Mutations in a minibinder designed against nitrogen regulation protein NR(I)

Target, NR(I) from Planctomycetaceae (possibly a single domain): MSGTQAIVVVVEDDLDVCDSLEAIVQASGHVCHTFDSAEALLRLWDGSNCDILIVDIDLPEMDGIELLTQLRARGYSTPAIIHTGRSDSRVRNAAEELGGIPVIVKGTDNNRIGDLLKSIVSSVQKPDSTEE

Starting binder, 94 residues: SELEEKFEEFLEKFNKIKESDDPEKSFREYFKEFKKVLEAIKKSEDGEEAERYMEELLEGIIELLNLINEYRKERRRKRRERRRKRRRRRRRRQ

Co-folded model of the target and the binder:
């Protein structure tokens, strides 16, 4: 049985890449909202309209690692996927420190996006049995 | 079936993008056709057919994203090579 529809937010400044990510999200059965900068997302962020983030690291001005760092600092642990042109040690270390965020390398790992969305949606839908 | 015909037409257009020497112009047309196919799949009352075509649509979108990523990478490489050649030519004139 297909899972519950999620709200996926994409932050990507390249319009064609952004449209492709939106299309992947929609073909995966989810609602997609897109932003072309980290600042645009932060201006509208309230935490209640996003189940999953897909964030490009290579954003102008505020990059995707800084964006995710700021969201975590505000107390949001929203699941995320990093979509980057390269995965060097700095990106991998930051993703680990931010809670083990999966990293998808553009062009190489794009085929994993659909499965990652499905996996994360399943984790979000499960009741949290952790005691307070 | 009507969904099958729409999907075959979509695949033909996508394959033309993959074979294009300048695919960037065609990306916008692809996303327009994507919306039409997605709506047709959502209207289908055959759940197994709809699920199958949605999976194929997802695979096609992923292939397009790979193409876009590669196109952007190649354009960056060519721009860097042109800048390096211009710098070398200007120094030789000096």
């Amino acid at each position: 049985m297909s899972g519950t529809q999620a709200i996926v937010v994409v932050v990507e400044d390249d319009l064609d890449v952004c449209d492709s990510l939106e299309a992947i999200v929609q073909a995966s059965g989810h609602v997609c909202h897109t932003f072309d900068s980290a600042e645009a997302l932060l201006r509208l962020w309230d935490g209640s309209n996003c189940d999953i983030l897909i964030v490009d690291i290579d954003l102008p001005e505020m990059d995707g690692i800084e964006l995710l760092t700021q969201l975590r600092a505000r107390g949001y642990s929203t699941p995320a996927i990093i979509h980057t042109g390269r995965s060097d040690s700095r990106v991998r270390n930051a993703a680990e420190e931010l809670g083990g965020i999966p990293v998808i390398v553009k062009g190489t790992d794009n085929n994993r996006i659909g499965d990652l969305l499905k996996s994360i949606v399943s984790s979000v839908q499960k009741p949290d049995s952790t005691e307070e | 079936s009507e969904l099958e015909e729409k999907f075959e037409e979509f695949l033909e257009k996508f394959n033309k993008i993959k074979e294009s020497d300048d695919p960037e112009k065609s990306f916008r047309e692809y996303f327009k056709e994507f919306k039409k196919v997605l709506e047709a799949i959502k209207k289908s009352e055959d759940g197994e057919e709809a699920e199958r075509y949605m999976e194929e649509l997802l695979e096609g979108i992923i292939e397009l994203l790979n193409l876009i990523n590669e196109y952007r990478k190649e354009r960056r490489r060519k721009r860097r090579e042109r800048r390096r050649k211009r710098r070398r030519r200007r120094r030789r004139r000096q």

The site lay mainly along a target helix, running from an acidic end (Asp16, Asp19 and the adjoining loop's Asp14) past Ser20 to a nonpolar stretch (Ala23, Ile24, Ala27). Beside it were the target's His83, the Lys106–Gly107 loop, Asn110 and Asn111. The binder covered this surface with its second and third helices.

Every structure and every effect on binding described here was predicted computationally, and none was measured. Each round mutated the running best, initially the starting binder, and was compared with it.

1. With L38Y, in the binder's second helix, the modelled interface improved. Leu38 had only grazed target Gln26, whereas tyrosine rested against it and hydrogen-bonded to its backbone. A longer side chain with a polar tip probably suited this edge of the site, reaching a partner that leucine scarcely could. This became the running best.

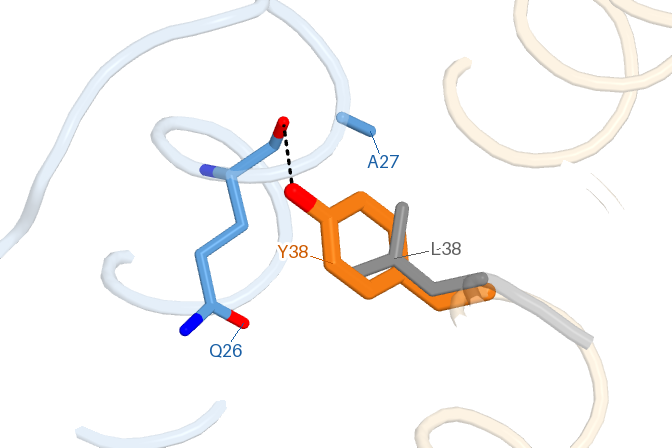
L38Y beside target Gln26 and Ala27, with the old side chain gray, the new one orange and target residues blue. Dashes in these pictures mark polar contacts in a single prediction; some don't hold up in repeat predictions, and the text doesn't count them.

2. R28K, M54H, I68T and N69Q together were expected to hurt severely, and were discarded. The variant could not be placed reliably on the target. Beforehand, binder Arg28 had touched target Leu15 and formed salt bridges with Asp16 and Asp19. Binder Met54 and Ile68 had lain against target Ala27 and Asp16, respectively, and binder Asn69 had hydrogen-bonded to target Gly107 and Asn110. With changes spread across the site, no single mutation could be blamed.

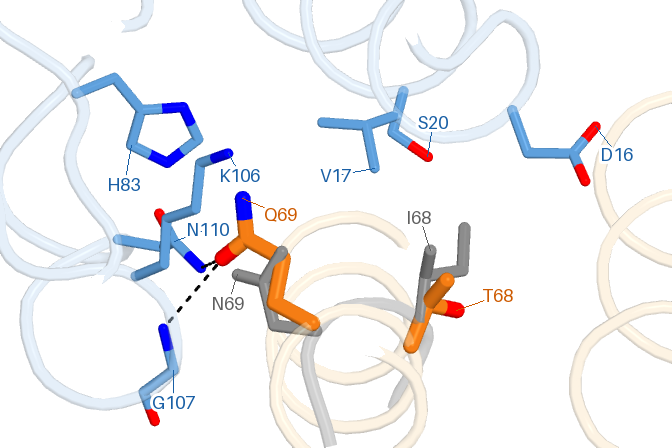
N69Q and I68T near target Asp16, Val17, Lys106, Gly107 and Asn110.

3. Under R28E, F31H, Y38H and I68K, the modelled interface deteriorated sharply, leaving no trustworthy binding arrangement. Binder Phe31 had covered target Asp16, Asp19 and Ser20, and the other three positions had also been in contact. Turning binder Arg28 into glutamate plausibly replaced attraction to the target's aspartates with repulsion, though this effect was not isolated. The set was dropped.

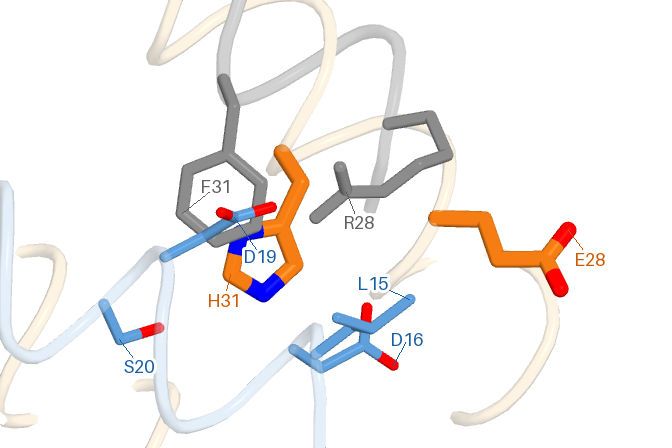
F31H and R28E with target Leu15, Asp16, Asp19 and Ser20.

4. F27Y, in the second helix, was expected to hurt and was not kept. The ring stayed against target Asp16, and its new hydroxyl hydrogen-bonded to Ser20. However, binder Arg28 lost touch with target Leu15, and binder Arg72 no longer lay against target Asp14. Accommodating the hydroxyl may have shifted the neighbouring side chains, at a cost the hydrogen bond did not repay.

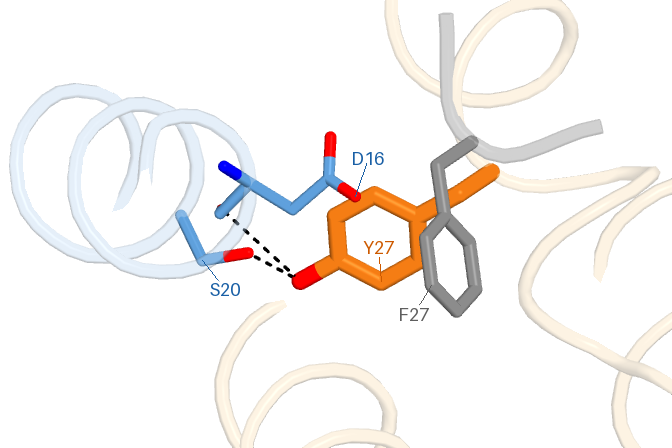
F27Y next to target Asp16 and Ser20.

5. I61A, R72K, R76K and R93N, all in the third helix, improved the modelled interface. Binder Ala61 gave up isoleucine's contact with target Ser20 but kept Ala23 and Ile24, while binder Leu65 gained contact with target Leu21 and Ile24. Binder Lys72 retained arginine's salt bridges to target Asp14 and Asp16 and also lay against Asp16. Positions 76 and 93 had no persistent contact before or after. The small alanine may have let the helix settle closer, but credit belonged to the set, which was carried forward as the running best.

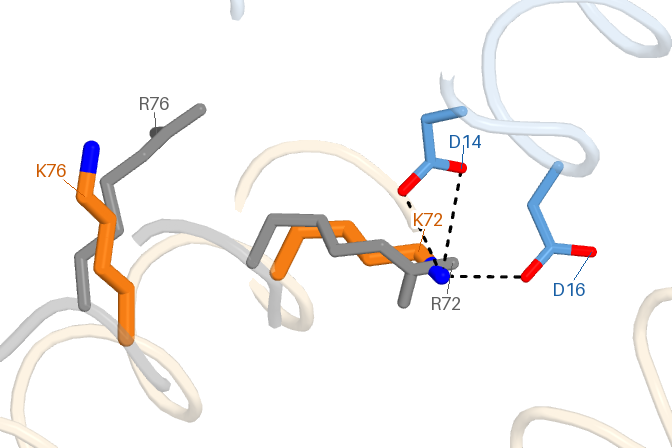
R72K and R76K, shown with target Asp14 and Asp16.

6. K36L left the modelled interface essentially unchanged. Neither lysine nor leucine at this second-helix position engaged the target consistently, which probably explains why removing the charge mattered so little. Lysine stayed.

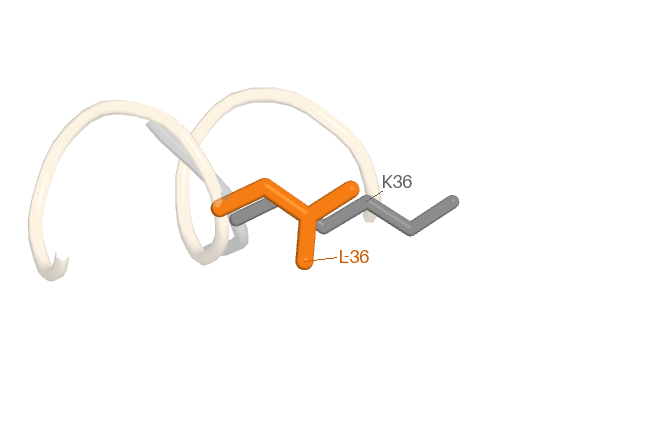
K36L, with no target residue close enough to draw.

7. L65F, in the third helix, made the modelled interface deteriorate. Phenylalanine still met target Ser20, Leu21, Ile24 and His83, but lost leucine's contact with Asn110. Binder Ile62 also parted from target Asn110 and Asn111, and binder Asn69 lost its hydrogen bond to the target's Gly107 backbone. The rigid ring was probably too bulky for this recess and pushed its neighbours away. Leucine was retained.

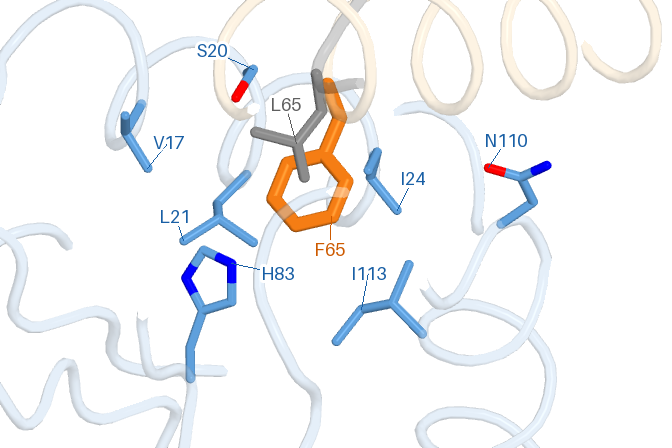
L65F among target Ser20, Leu21, Ile24, His83 and Asn110.

8. R88P was expected neither to help nor to hurt, and was not adopted. Proline usually disrupts a helix, but this position lay near the binder's C-terminus, where neither residue held on to the target. Any distortion was presumably too remote to affect the site.

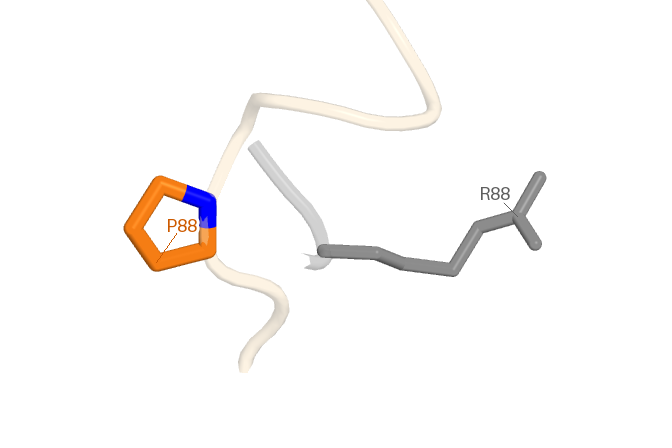
R88P, with the old binder laid onto the new pose and no target residue near enough to draw.

9. The combination F27I, F31A, M54I and L65K was expected to hurt badly and was rejected. No dependable pose emerged. The binder had lost the rings covering target Asp16, Asp19 and Ser20, the methionine at target Ala27, and the leucine against target Leu21 and Ile24. Burying a lysine there would probably be costly, as would stripping away aromatic surface, but their shares could not be separated.

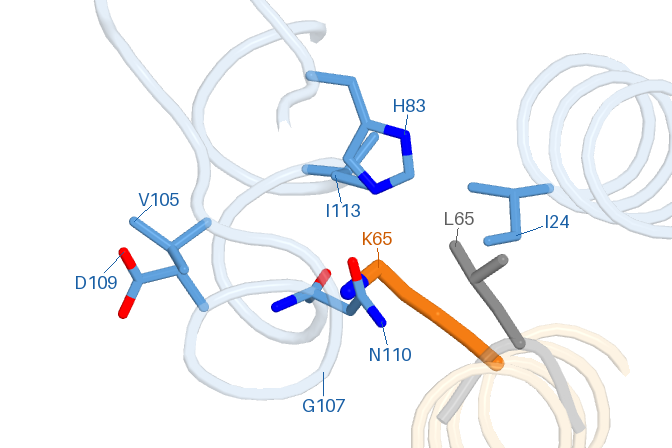
L65K, with the variant laid onto the earlier design's pose, near target Ile24, His83, Gly107 and Asn110.

10. R90E made no appreciable difference to the modelled interface. Although it reversed a charge in the binder's basic tail, neither side chain had a lasting partner on the target, so charge here seemed unimportant. The running best stood.

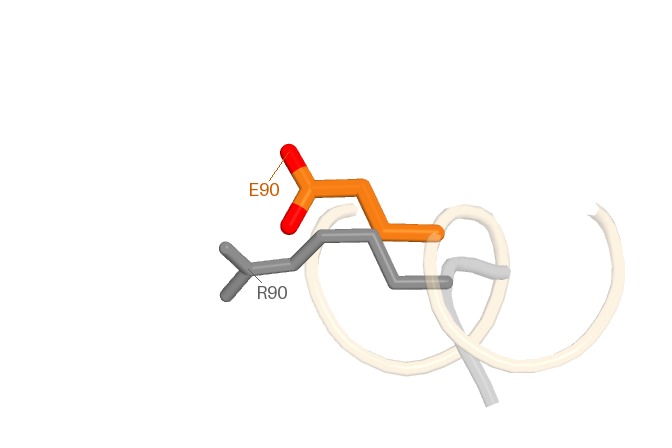
R90E, with no target residue within drawing range.

11. With N69R, in the third helix, the modelled interface deteriorated. Binder Asn69 had lain against target Lys106 and Gly107, hydrogen-bonding to the Gly107 backbone and to Asn110. Arginine lost those bonds and instead touched target Val17 and Lys106, bringing positive charges together. A short, neutral amide appeared to suit this loop better, and asparagine was kept.

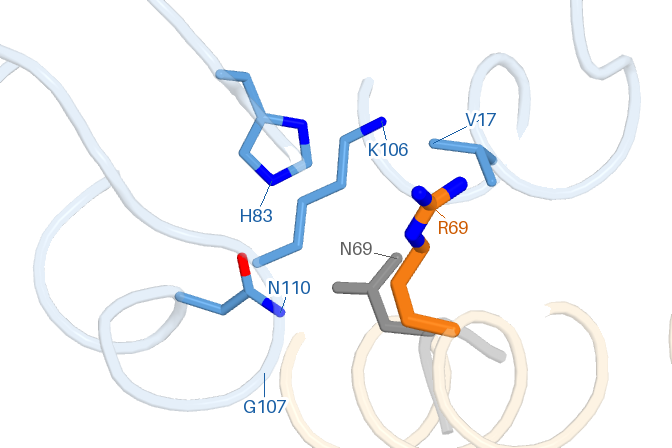
N69R facing target Val17, Lys106, Gly107 and Asn110.

12. Y38H, this time alone, left the modelled interface about level. In the running best, binder Tyr38 still touched target Gln26, though its hydrogen bond was no longer evident. Histidine made that contact and bonded to the Gln26 backbone, while binder Phe34 gained contact with target Gln26 and Ala27. Either polar ring apparently served, suggesting that this mutation alone did not explain round 3. Tyrosine remained.

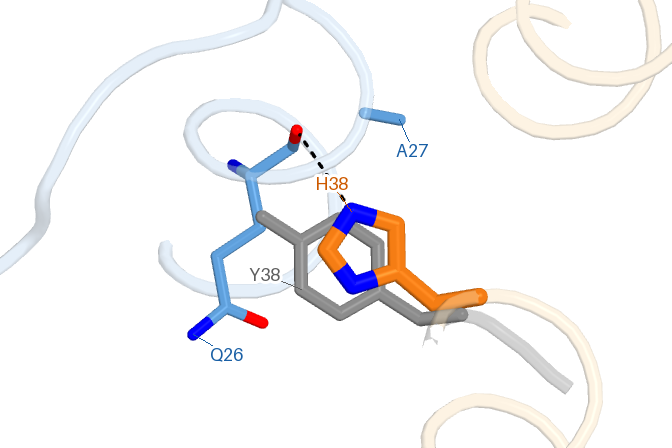
Y38H alongside target Gln26 and Ala27.

13. I68P was expected to hurt greatly and was discarded. Binder Ile68 had rested against target Asp16 and Val17, whereas proline made no stable contact. The adjacent binder Asn69 lost both its packing and its hydrogen bond with target Gly107. Binder Glu24 was no longer near the like charge of target Asp16, but any relief was insufficient. Proline lacks a backbone amide hydrogen and probably distorted the third helix just where it crossed the site.

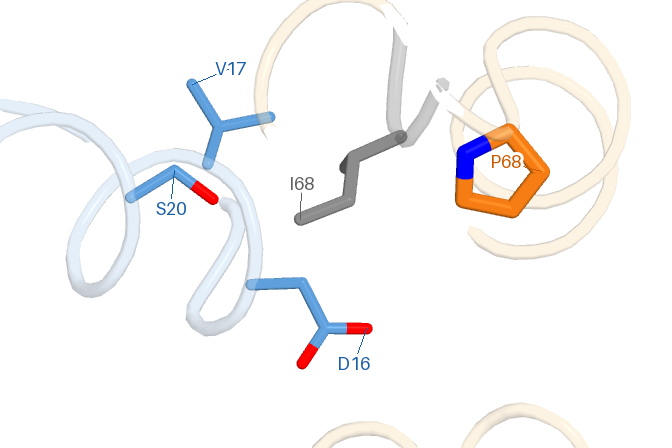
I68P opposite target Asp16, Val17 and Ser20.

14. The modelled interface deteriorated with M54V, early in the third helix. Methionine had lain firmly against target Ala27, which valine only brushed. Binder Tyr38 regained its hydrogen bond to the target's Gln26 backbone, without making up the loss. Valine was probably too short to span the gap, and methionine was retained.

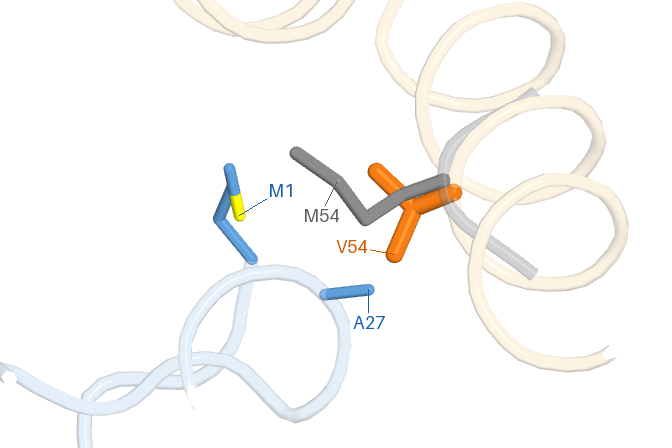
M54V with target Met1 and Ala27.

15. F31N, in the second helix, was expected to hurt. Asparagine kept the ring's contact with target Asp19 but lost Ser20, and binder Arg28 lost its contact with target Leu15 and its salt bridge to Asp19. Binder Phe34 newly reached target Ala27, and the binder's Ala61 backbone hydrogen-bonded to target Ser20, but these did not compensate. The ring may have both covered the target helix and helped position Arg28. Phenylalanine stayed.

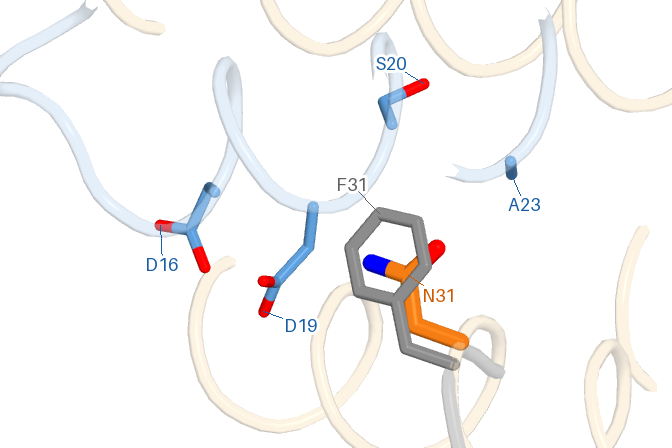
F31N over target Asp16, Asp19, Ser20 and Ala23.

16. K72Q, in the third helix, caused the modelled interface to deteriorate. Lysine's salt bridges to target Asp14 and Asp16 gave way to glutamine's contact with Val17 and hydrogen bond to Lys106. Binder Arg75 picked up a salt bridge to target Asp14, an incomplete substitute. Since arginine and lysine at position 72 had each paired with these aspartates, positive charge seemed to be what mattered. Lysine was kept.

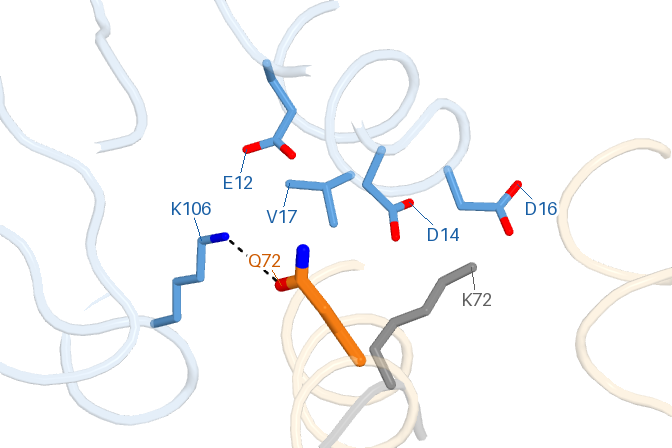
K72Q near target Asp14, Asp16, Val17 and Lys106.

17. I62V was expected to have little effect either way. Valine preserved this third-helix position's contacts with target Ile24, Asn110 and Asn111, so isoleucine's extra carbon appeared dispensable. The running best was unchanged.

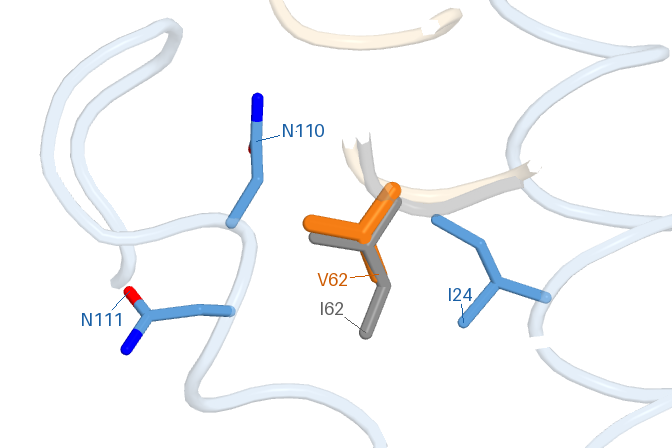
I62V against target Ile24, Asn110 and Asn111.

18. With F31L, the modelled interface deteriorated. Like asparagine, leucine touched target Asp19 but missed Ser20. Binder Arg28 lost target Leu15 and its salt bridges to Asp16 and Asp19, although binder Phe34 again reached target Ala27. Because a polar and a nonpolar replacement both fell short, the ring's size and flat shape probably mattered more than hydrophobicity alone. The mutation was not taken up.

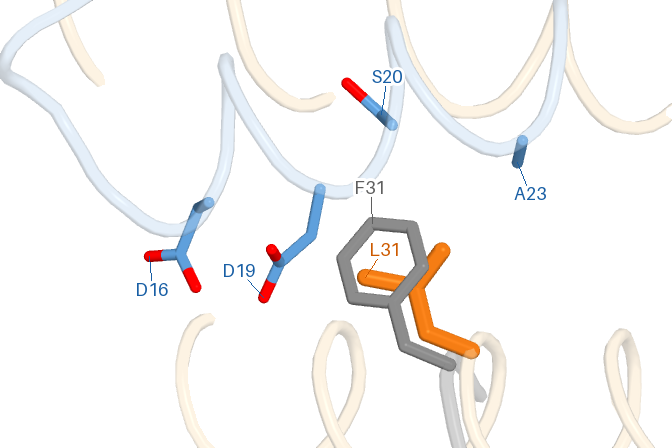
F31L beside target Asp16, Asp19, Ser20 and Ala23.

The best design overall came from round 5 and carried L38Y, I61A, R72K, R76K and R93N. Its modelled interface was greatly improved over the start and was predicted with confidence.

Final binder: SELEEKFEEFLEKFNKIKESDDPEKSFREYFKEFKKVYEAIKKSEDGEEAERYMEELLEGAIELLNLINEYKKERKRKRRERRRKRRRRRRRNQ

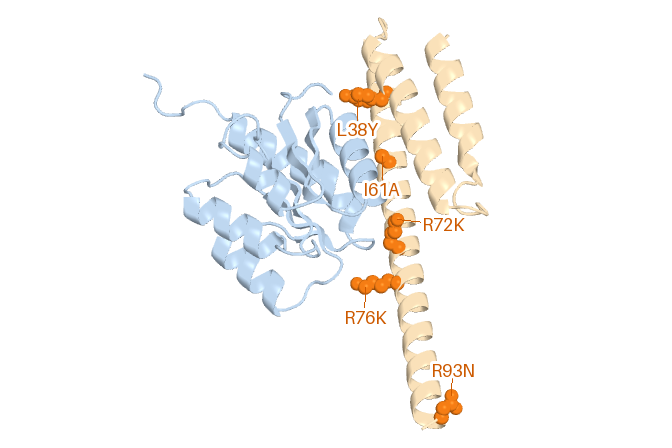
The whole final complex, with the target pale blue, the binder pale orange and side chains that differ from the start as orange spheres.

At the target's acidic end, the predictions favor positive charge at binder position 72, facing Asp14 and Asp16. Binder Arg28 also paired with target Asp16 and Asp19, though it was never mutated alone. They favor phenylalanine at binder positions 27 and 31, over target Asp16, Asp19 and Ser20, and a nonpolar, helix-compatible residue such as isoleucine at 68.

Along the nonpolar stretch, the predictions favor side chains sized to the available space: leucine at binder position 65 against target Leu21 and Ile24, isoleucine or valine at 62, and methionine at 54 reaching target Ala27. Alanine fitted at 61, although its benefit was not isolated. At the edges, they favor tyrosine or histidine at binder position 38 for target Gln26, and asparagine at 69 for target Gly107 and Asn110.

The changes predicted to hurt, and so best avoided, were proline in the contacting part of the helix, extra bulk at binder positions 27 or 65, smaller residues at 31 or 54, loss of charge at 72, and arginine at 69 beside target Lys106. New hydrogen bonds did not rescue variants that gave up established contacts, and single mutations away from the site, at binder positions 36, 88 and 90, offered no predicted gain.